The target was Rof, a transcriptional antiterminator from Gammaproteobacteria.

Target sequence: MSSNDYQPISCDLHSEYELLAMHRKPVTVQYLDDQGAEQHFQGIIKDLVTRDGAEYMQLEGEDGTLEVRLDRIERVRKH

Starting nanobody binder, numbered sequentially along the chain: QVQLQESGGGLVQPGGSLRLSCAASGRDDSIYFDGWFRQAPGKGREFVASITGTLGSTDYTDSVKGRFTISRDNAKNTMYLQMNNLKPEDTATYYCARDDWLSPSGRFDEDAHWGQGTQVTVSS

The two are predicted to dock like this:
């Protein structure tokens, strides 16, 4: 199981995600799940956290919550 | 809908300069990607330059690094490509593109908004 292959994203991209979290604007996140399948989630970025050497985005939306590793995010759009 | 209009193309001698403009009409307060692509006859469309995110991170294809500079003026809803030291191999139709998705790779997909193109010809 290759769960420890986190690849840090660029500082510029991280800063863009921080701005989105700070402004609390609703977003759509497209990401790859554990099986490599494309998924999307609509919500507000609640926090960016670091845990066990990896960075995560935490989101809350009408369909529940999502925590996604930053290197699994394919793209983000604000609404 | 966003509509894009390129201008500034033309005929120029090798070593010359041109500045391309891409004016956008419509709402674009959610745009994350501004880019230039080019297509020479008989070839596929290729990436030239991009400026992404609210922080304005830039990227360039290797063959234009040091010669081309992308910029944008959000107040005028316009992006620019300054092309210096032009070479015959830069001859192409240049297209601007905009995307409201922020992507780690700086790539965008077929859902991007495209201009109609402006011709750049570098010839003695």
């Amino acid at each position: 199981m290759s769960s420890n292959d986190y690849q840090p994203i660029s500082c510029d991209l991280h800063s863009e995600y921080e701005l989105l979290a700070m402004h609390r604007k609703p977003v759509t996140v497209q990401y790859l799940d554990d099986q490599g399948a494309e998924q999307h989630f609509q919500g507000i970025i609640k926090d960016l956290v670091t845990r066990d050497g990896a960075e995560y985005m935490q989101l809350e939306g009408e369909d529940g919550t999502l925590e996604v590793r930053l290197d699994r995010i394919e793209r983000v759009r604000k609404h | 809908q966003v509509q894009l209009q390129e201008s500034g193309g033309g005929l120029v001698q090798p070593g010359g300069s041109l500045r391309l403009s891409c004016a956008a009409s419509g709402r674009d307060d959610s745009i994350y990607f501004d880019g230039w692509f080019r297509q020479a006859p008989g070839k596929g469309r290729e990436f030239v330059a991009s400026i992404t995110g609210t922080l304005g991170s830039t990227d360039y294809t290797d063959s234009v690094k040091g010669r081309f500079t992308i910029s944008r003026d959000n107040a005028k809803n316009t992006m620019y490509l300054q092309m210096n030291n032009l070479k015959p191999e830069d001859t192409a139709t240049y297209y601007c593109a905009r995307d409201d998705w922020l992507s780690p790779s700086g790539r965008f997909d077929e859902d991007a908004h495209w201009g109609q193109g402006t011709q750049v010809t570098v010839s003695s």

All structures and effects on binding described here were computed by a predictive model, and none was measured in the laboratory.

## Mutant 1: S57N

S57N replaced a serine in the binder's CDR2 that hydrogen-bonded to Asp12 on a target helix. With this mutation in place, the binder was predicted to bind about as well as before. Asn57 kept the bond and also packed against Asp12, suggesting that either small polar side chain could serve this carboxylate. The starting sequence remained the working design.

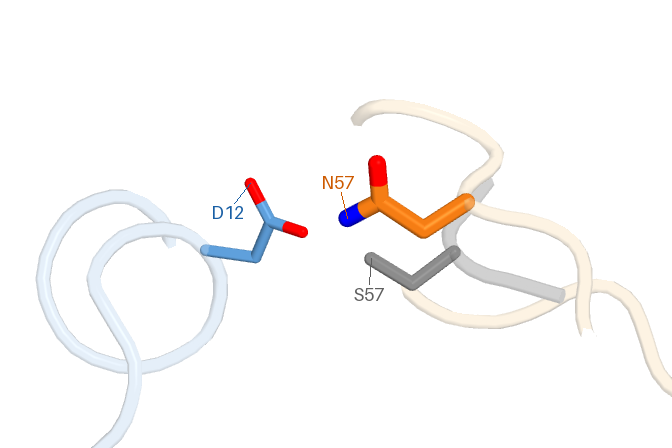
S57N beside target Asp12, with the old side chain in gray, the new one in orange and target residues in blue. The close-ups each come from a single predicted structure, whose polar contacts are dashed; the description keeps to bonds found in a majority of the models.

## Mutant 2: G53S, L102I

G53S altered a CDR2 glycine that grazed target Glu16. L102I altered a CDR3 leucine that packed against target Leu13, Glu16 and Tyr17 and formed a backbone-to-backbone hydrogen bond with Val76. Modelled with the target, this variant appeared to be a weaker binder and was set aside. It had no reliable pose, and neither mutation could be singled out.

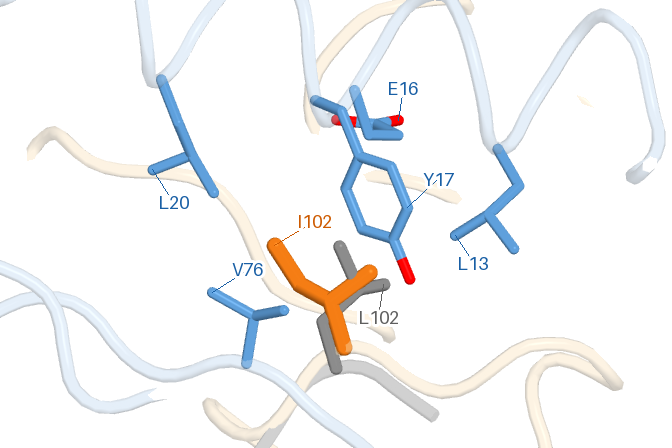
L102I among target Leu13, Glu16, Tyr17, Leu20 and Val76.

## Mutant 3: G53L

G53L alone put a bulky side chain on the glycine near target Glu16. Introducing it was predicted to leave binding intact, and the working design was unchanged. Leu53 made no lasting target contact. Binder Thr54 and Ser103 lost hydrogen bonds involving backbone atoms, to target Glu16 and Glu74, but gained packing on Glu16 and Arg75, respectively, which may have compensated.

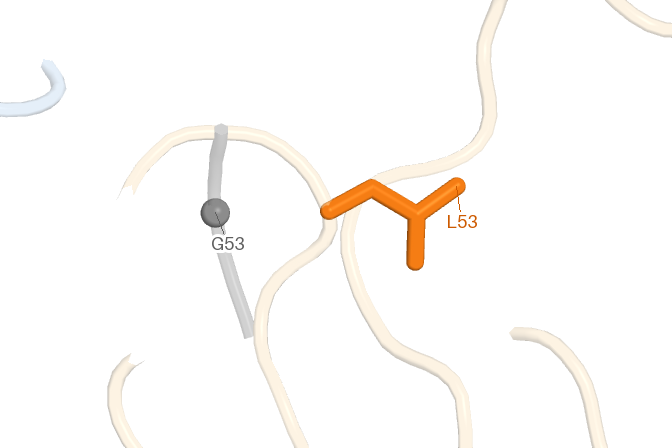
G53L, with the old binder laid onto the new pose and no target residue close enough to draw.

## Mutant 4: S30Y, G53Y, L102Y, P104M

S30Y, G53Y and L102Y placed tyrosines at binder positions that had touched target Lys78, Glu16 and the Leu13 patch, respectively. P104M replaced a CDR3 proline resting against target Leu13 and Glu74. The mutant was classed by prediction as affinity-reducing and was discarded. No dependable complex emerged; the combined bulk may have been excessive.

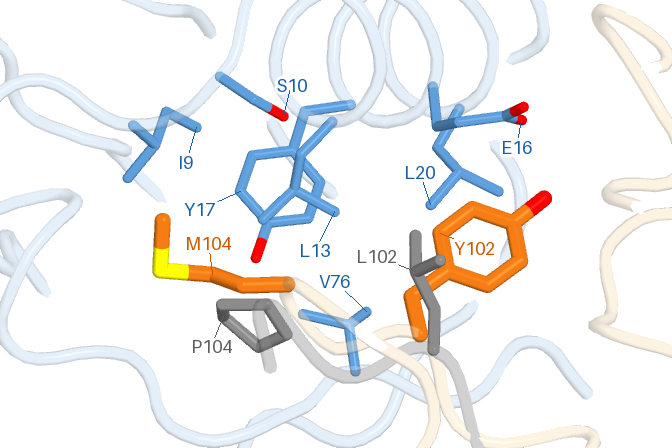
L102Y and P104M near target Leu13, Glu16, Tyr17 and Val76.

## Mutant 5: D100T, W101E

D100T removed a CDR3 aspartate salt-bridged to target Arg77, and W101E removed the tryptophan lying across target strand residues Thr28, Arg75, Val76 and Arg77. The computed consequence for complex formation was a loss, and the pair was dropped. The pose was uncertain. Although glutamate complemented the arginines in charge, it probably could not replace a broad aromatic surface; the lost salt bridge may also have mattered.

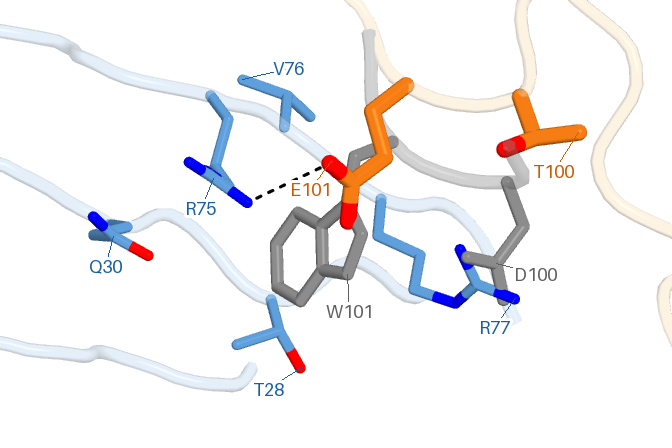
D100T and W101E near target Thr28, Arg75, Val76 and Arg77.

## Mutant 6: D109E

D109E lengthened a CDR3 acid that formed a salt bridge with target Arg75. With glutamate in place, the binder was expected to bind much as before, and the mutation was not retained. Glu109 only brushed Arg75, and binder Ser103 lost its bond to the target Glu74 backbone, so neither interaction seemed essential.

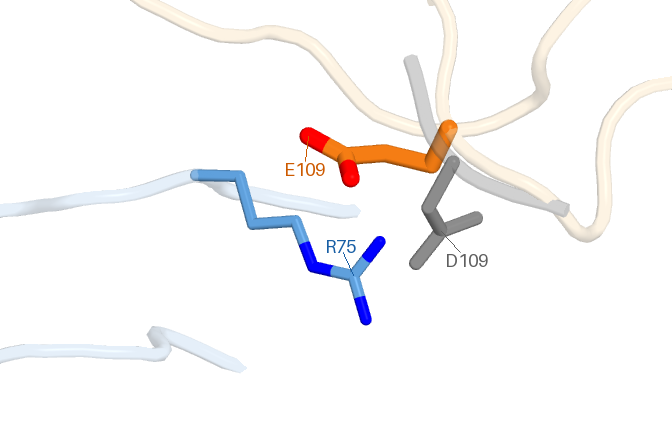
D109E beside target Arg75.

## Mutant 7: I31F, T54L, L102F, D109S

I31F changed a CDR1 residue without a stable target contact, and T54L a CDR2 threonine hydrogen-bonded to target Glu16. L102F enlarged the leucine against target Leu13, Glu16 and Tyr17, while D109S removed the acid paired with Arg75. The modelled variant was seemingly a stronger binder and became the working design.

Phe31 packed on target Lys78. Leu54 kept its backbone bond to Glu16 and reached target Leu19, Leu20 and His23, and binder Leu55 also gained Leu19. Phe102 retained the Leu13, Glu16 and Val76 contacts, whereas Ser109 scarcely met Arg75. Covering the helix's leucines with nonpolar side chains plausibly helped, although no mutation was isolated.

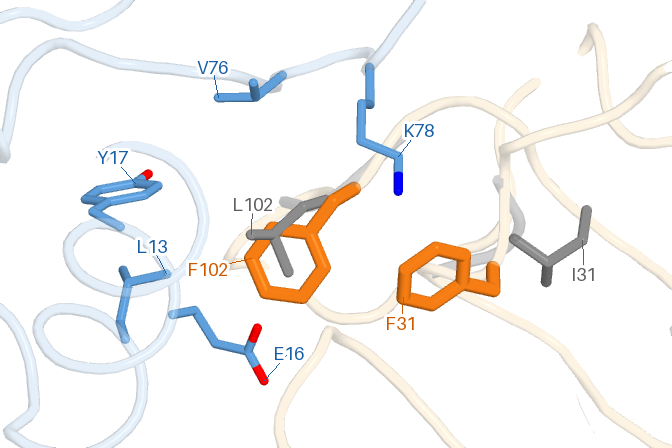
L102F and I31F near target Leu13, Glu16, Tyr17, Val76 and Lys78.

## Mutant 8: G53S

G53S returned on its own, at the glycine skirting target Glu16. Introducing it was predicted to lower binding, so glycine stayed. Ser53 found no steady partner, and binder Leu54 lost its backbone bond to Glu16, although binder Thr52 gained a bond to Glu16 and Leu55 met target Ser15. A shifted loop may have been responsible, but G53L had broken the same bond in the starting design without predicted cost, so the explanation was incomplete.

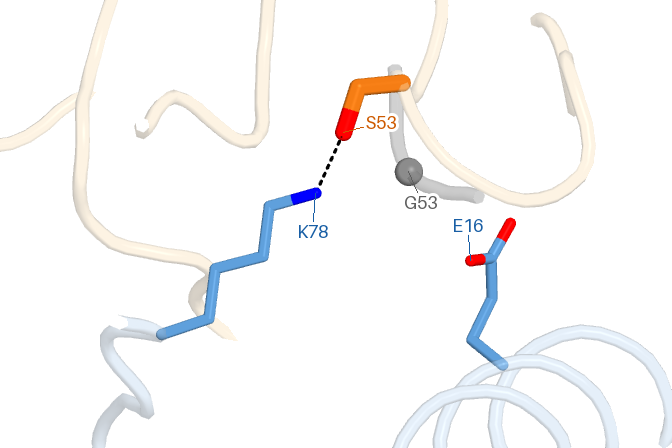
G53S with target Glu16 and Lys78.

## Mutant 9: G53A, W101L

G53A added a methyl group to the same glycine, and W101L shrank the tryptophan covering target Thr28 and Arg75 to Arg77. The prediction classed the mutant as strongly affinity-reducing, and it was rejected. No credible pose was found. Leucine may have been too small to cover the strands, though Ala53 could have shared responsibility.

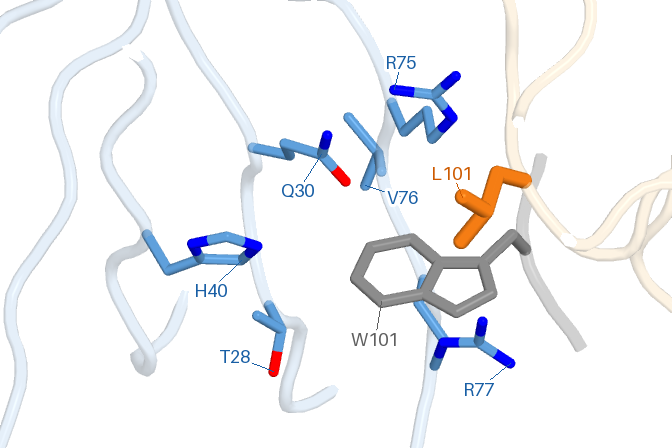
W101L over target Thr28, Arg75, Val76 and Arg77.

## Mutant 10: L55I

L55I changed a CDR2 leucine that packed against target Asp12, Glu16 and Leu19 and bonded to Glu16 through its backbone. The modelled consequence for complex formation was essentially nil, and leucine was kept. Ile55 preserved the bond and exchanged Leu19 for Ser15, suggesting that this helical surface accepted either aliphatic shape.

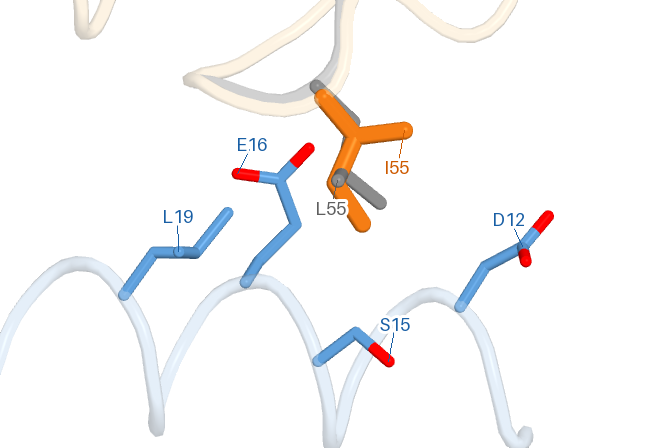
L55I against target Asp12, Ser15, Glu16 and Leu19.

## Mutant 11: S30D, P104A

S30D changed a CDR1 serine that no longer held a steady contact, and P104A replaced the proline against target Leu13. With both in place, the binder was predicted to bind better, and this became the working design. Asp30 formed a salt bridge with target Lys78, and Ala104 a backbone-to-backbone hydrogen bond with Glu74. Unlike proline, alanine has an amide hydrogen to donate, which may have improved pairing with the target strand, but either mutation could have contributed.

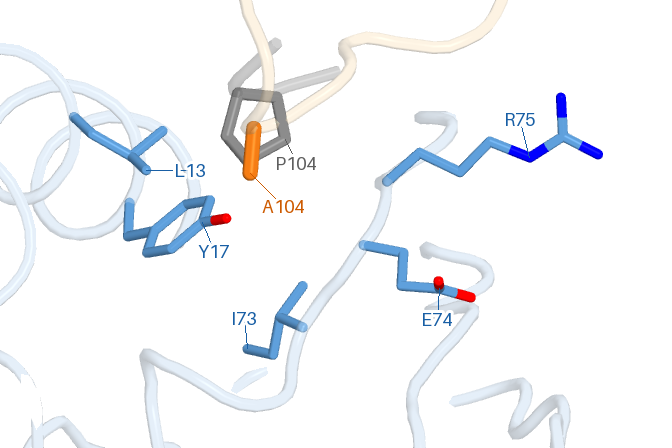
P104A near target Leu13, Ile73, Glu74 and Arg75.

## Mutant 12: W101S

W101S alone removed the ring spanning target Thr28, Arg75, Val76 and Arg77. In the model, the variant was a far weaker binder, and tryptophan was retained. The complex could not be placed with confidence. Together with the glutamate and leucine mutants, this implied that the strands needed a large, flat side chain against their arginines and valine.

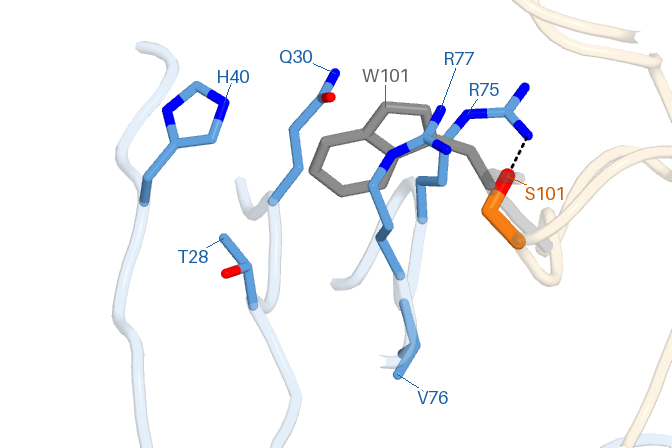
W101S over target Thr28, Arg75, Val76 and Arg77.

## Mutant 13: D30L

D30L replaced the binder aspartate paired with target Lys78. Introducing it was expected to leave binding largely intact, and Asp30 stayed. Leu30 made only glancing contact with the lysine. The salt bridge therefore seemed dispensable, which hinted that P104A had mattered more in mutant 11.

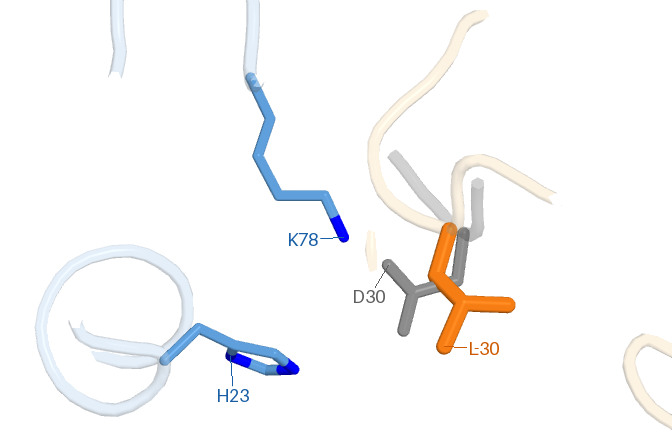
D30L near target His23 and Lys78.

## Mutant 14: F102A

F102A removed the CDR3 ring packed against target Leu13 and Glu16. The mutant was computed to be strongly affinity-reducing and was discarded. Ala102 kept the backbone bond to target Val76 but lost the packing; binder Leu55 also left target Asp12, while Thr52 gained a bond to Glu16. A methyl group was perhaps too little to support the loop between helix and strand.

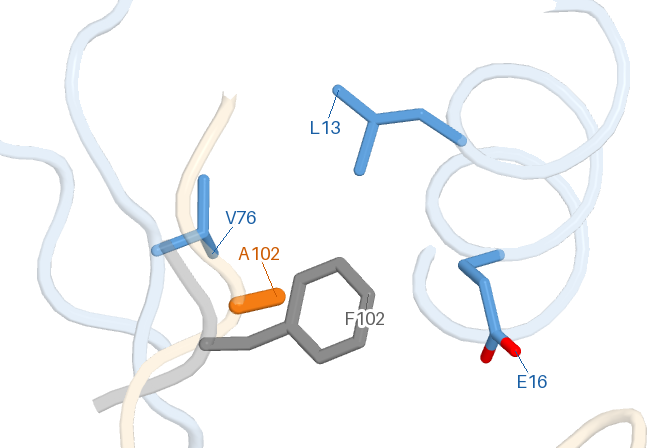
F102A beside target Leu13, Glu16 and Val76.

## Mutant 15: D29L, G53R, D100W, S103R

D29L removed a CDR1 salt bridge to target Lys78, and D100W replaced an aspartate packed on Arg77. G53R and S103R put arginines at positions that lightly touched target Glu16, and Glu74 and Arg75, respectively. The predicted consequence for complex formation was a large loss, and none was kept. No trustworthy pose remained. Losing two acids and adding two bases probably suited the basic target strand poorly, though added bulk offered another explanation.

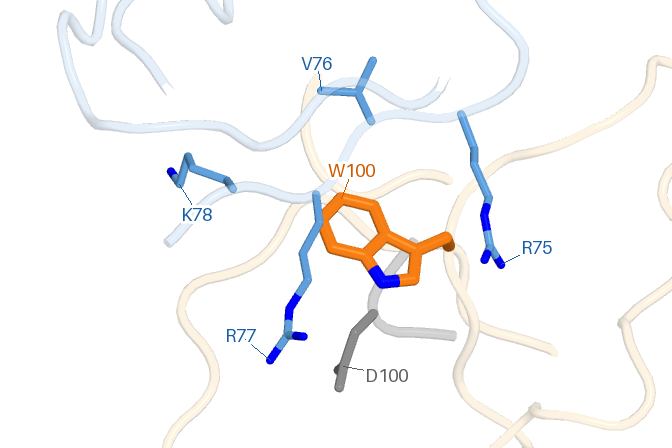
D100W near target Arg75, Val76, Arg77 and Lys78, with the variant laid onto the earlier design's pose.

## Mutant 16: L54K, F102Y

L54K put a charge on the binder residue covering target Leu19, Leu20 and His23, and F102Y added a hydroxyl to the ring against Leu13 and Glu16. With these in place, the binder was predicted to bind less well, and both were dropped. Lys54 lost Leu20 and His23, and binder Leu55 lost target Asp12. Tyr102 gained a hydrogen bond to Glu16, and binder Phe31 reached target Leu19, His23 and Lys25. Poorer nonpolar coverage at position 54 was a plausible cause, but was not tested separately.

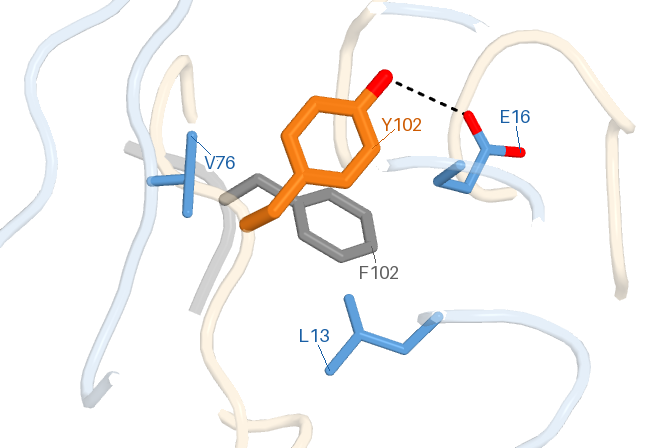
F102Y beside target Leu13, Glu16 and Val76.

## Mutant 17: F102V

F102V exchanged the ring against target Leu13 and Glu16 for a small branched side chain. The modelled variant was apparently a stronger binder and became the working design. Val102 kept only the backbone bond to target Val76, while binder Ser57 regained its bond to Asp12 and Asp100 its salt bridge with Arg77. Alanine had lost the same packing, so direct contacts did not explain their opposite outcomes. Valine's preference for an extended backbone, with more bulk than alanine, may have helped seat the loop.

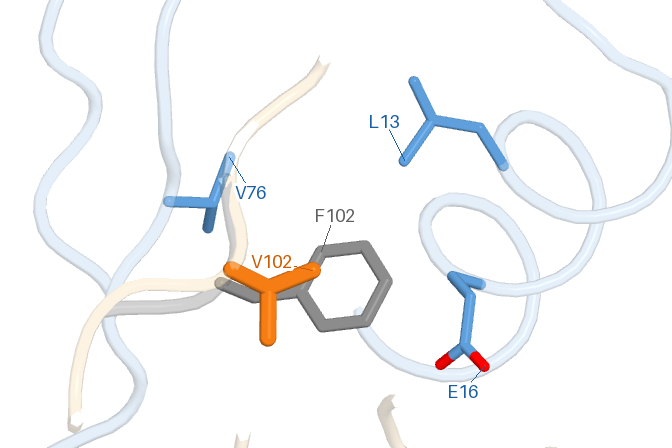
F102V beside target Leu13, Glu16 and Val76.

## Mutant 18: D111E

D111E lengthened a CDR3 aspartate salt-bridged to target Arg75. Introducing it was predicted to leave binding about the same, and aspartate was kept. Glu111 preserved the bridge, presumably because the flexible arginine could accommodate either length.

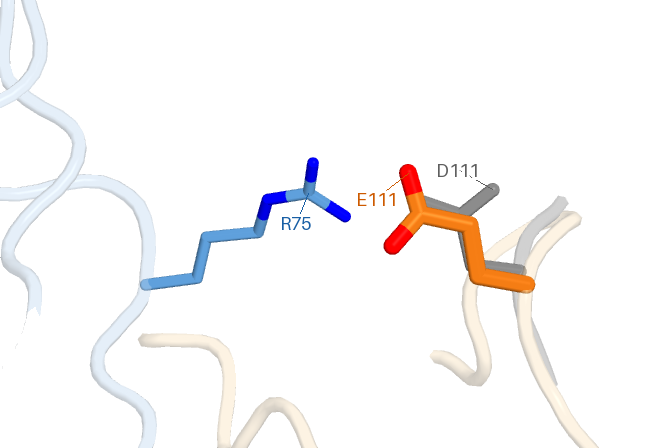
D111E beside target Arg75.

## Mutant 19: R107S

R107S replaced a CDR3 arginine with no persistent target contact. The mutant was classed as affinity-neutral in the prediction and was not adopted. Ser107 likewise had no partner, and the bridge between binder Asp111 and target Arg75 disappeared, suggesting that this ion pair contributed little.

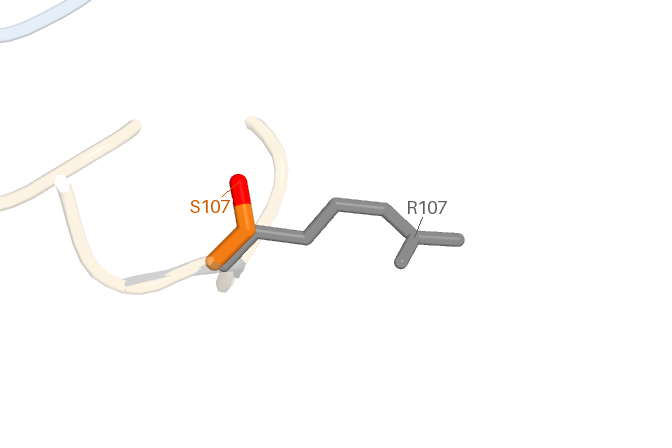
R107S, with no target residue close enough to draw.

## The final design

Mutant 17 was the best design overall, carrying S30D, I31F, T54L, L102V, P104A and D109S. It had a confidently modelled interface and was predicted to bind far better than the starting nanobody.

Final sequence: QVQLQESGGGLVQPGGSLRLSCAASGRDDDFYFDGWFRQAPGKGREFVASITGLLGSTDYTDSVKGRFTISRDNAKNTMYLQMNNLKPEDTATYYCARDDWVSASGRFSEDAHWGQGTQVTVSS

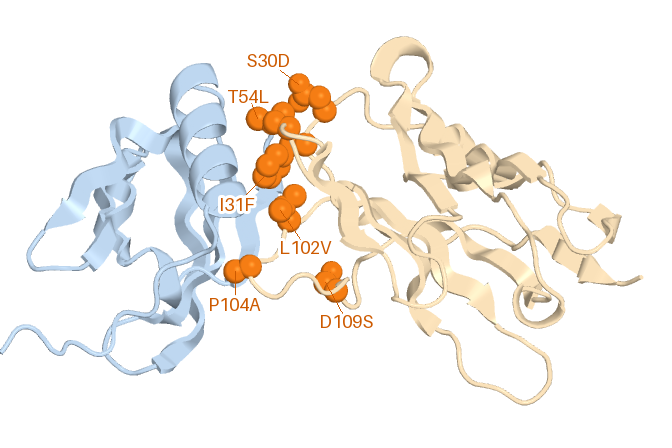
The whole final complex, with the target in pale blue, the binder in pale orange and side chains differing from the start as orange spheres.

## What the target favored

Along the target strand from Glu74 to Lys78, the predictions favored a large aromatic residue, Trp101, followed by backbone hydrogen bonds from binder positions 102 and 104. Valine did best at 102, and alanine at 104 was part of an improvement. Binder Asp29, Asp30, Asp100 and Asp111 complemented the strand's basic residues, although the bridges from positions 30 and 111, like the earlier one from 109, seemed individually expendable.

On the target helix, the predictions favored nonpolar binder residues: leucine at 54 over Leu19, Leu20 and His23, leucine or isoleucine at 55, and Phe31 spanning Glu16 and Leu20 as well as the strand's Val76 and Lys78. Positions 31 and 54 were never changed alone. Binder positions 54 and 55 held Glu16 through their backbones, and serine or asparagine at 57 served Asp12.

The clearest changes to avoid, by prediction, were replacing Trp101, reducing position 102 to alanine and putting serine at 53, where no substitution improved on glycine. Lysine at 54, tyrosine at 102 and the loss of several acids facing the basic strand were also disfavored, though only in combination with other mutations.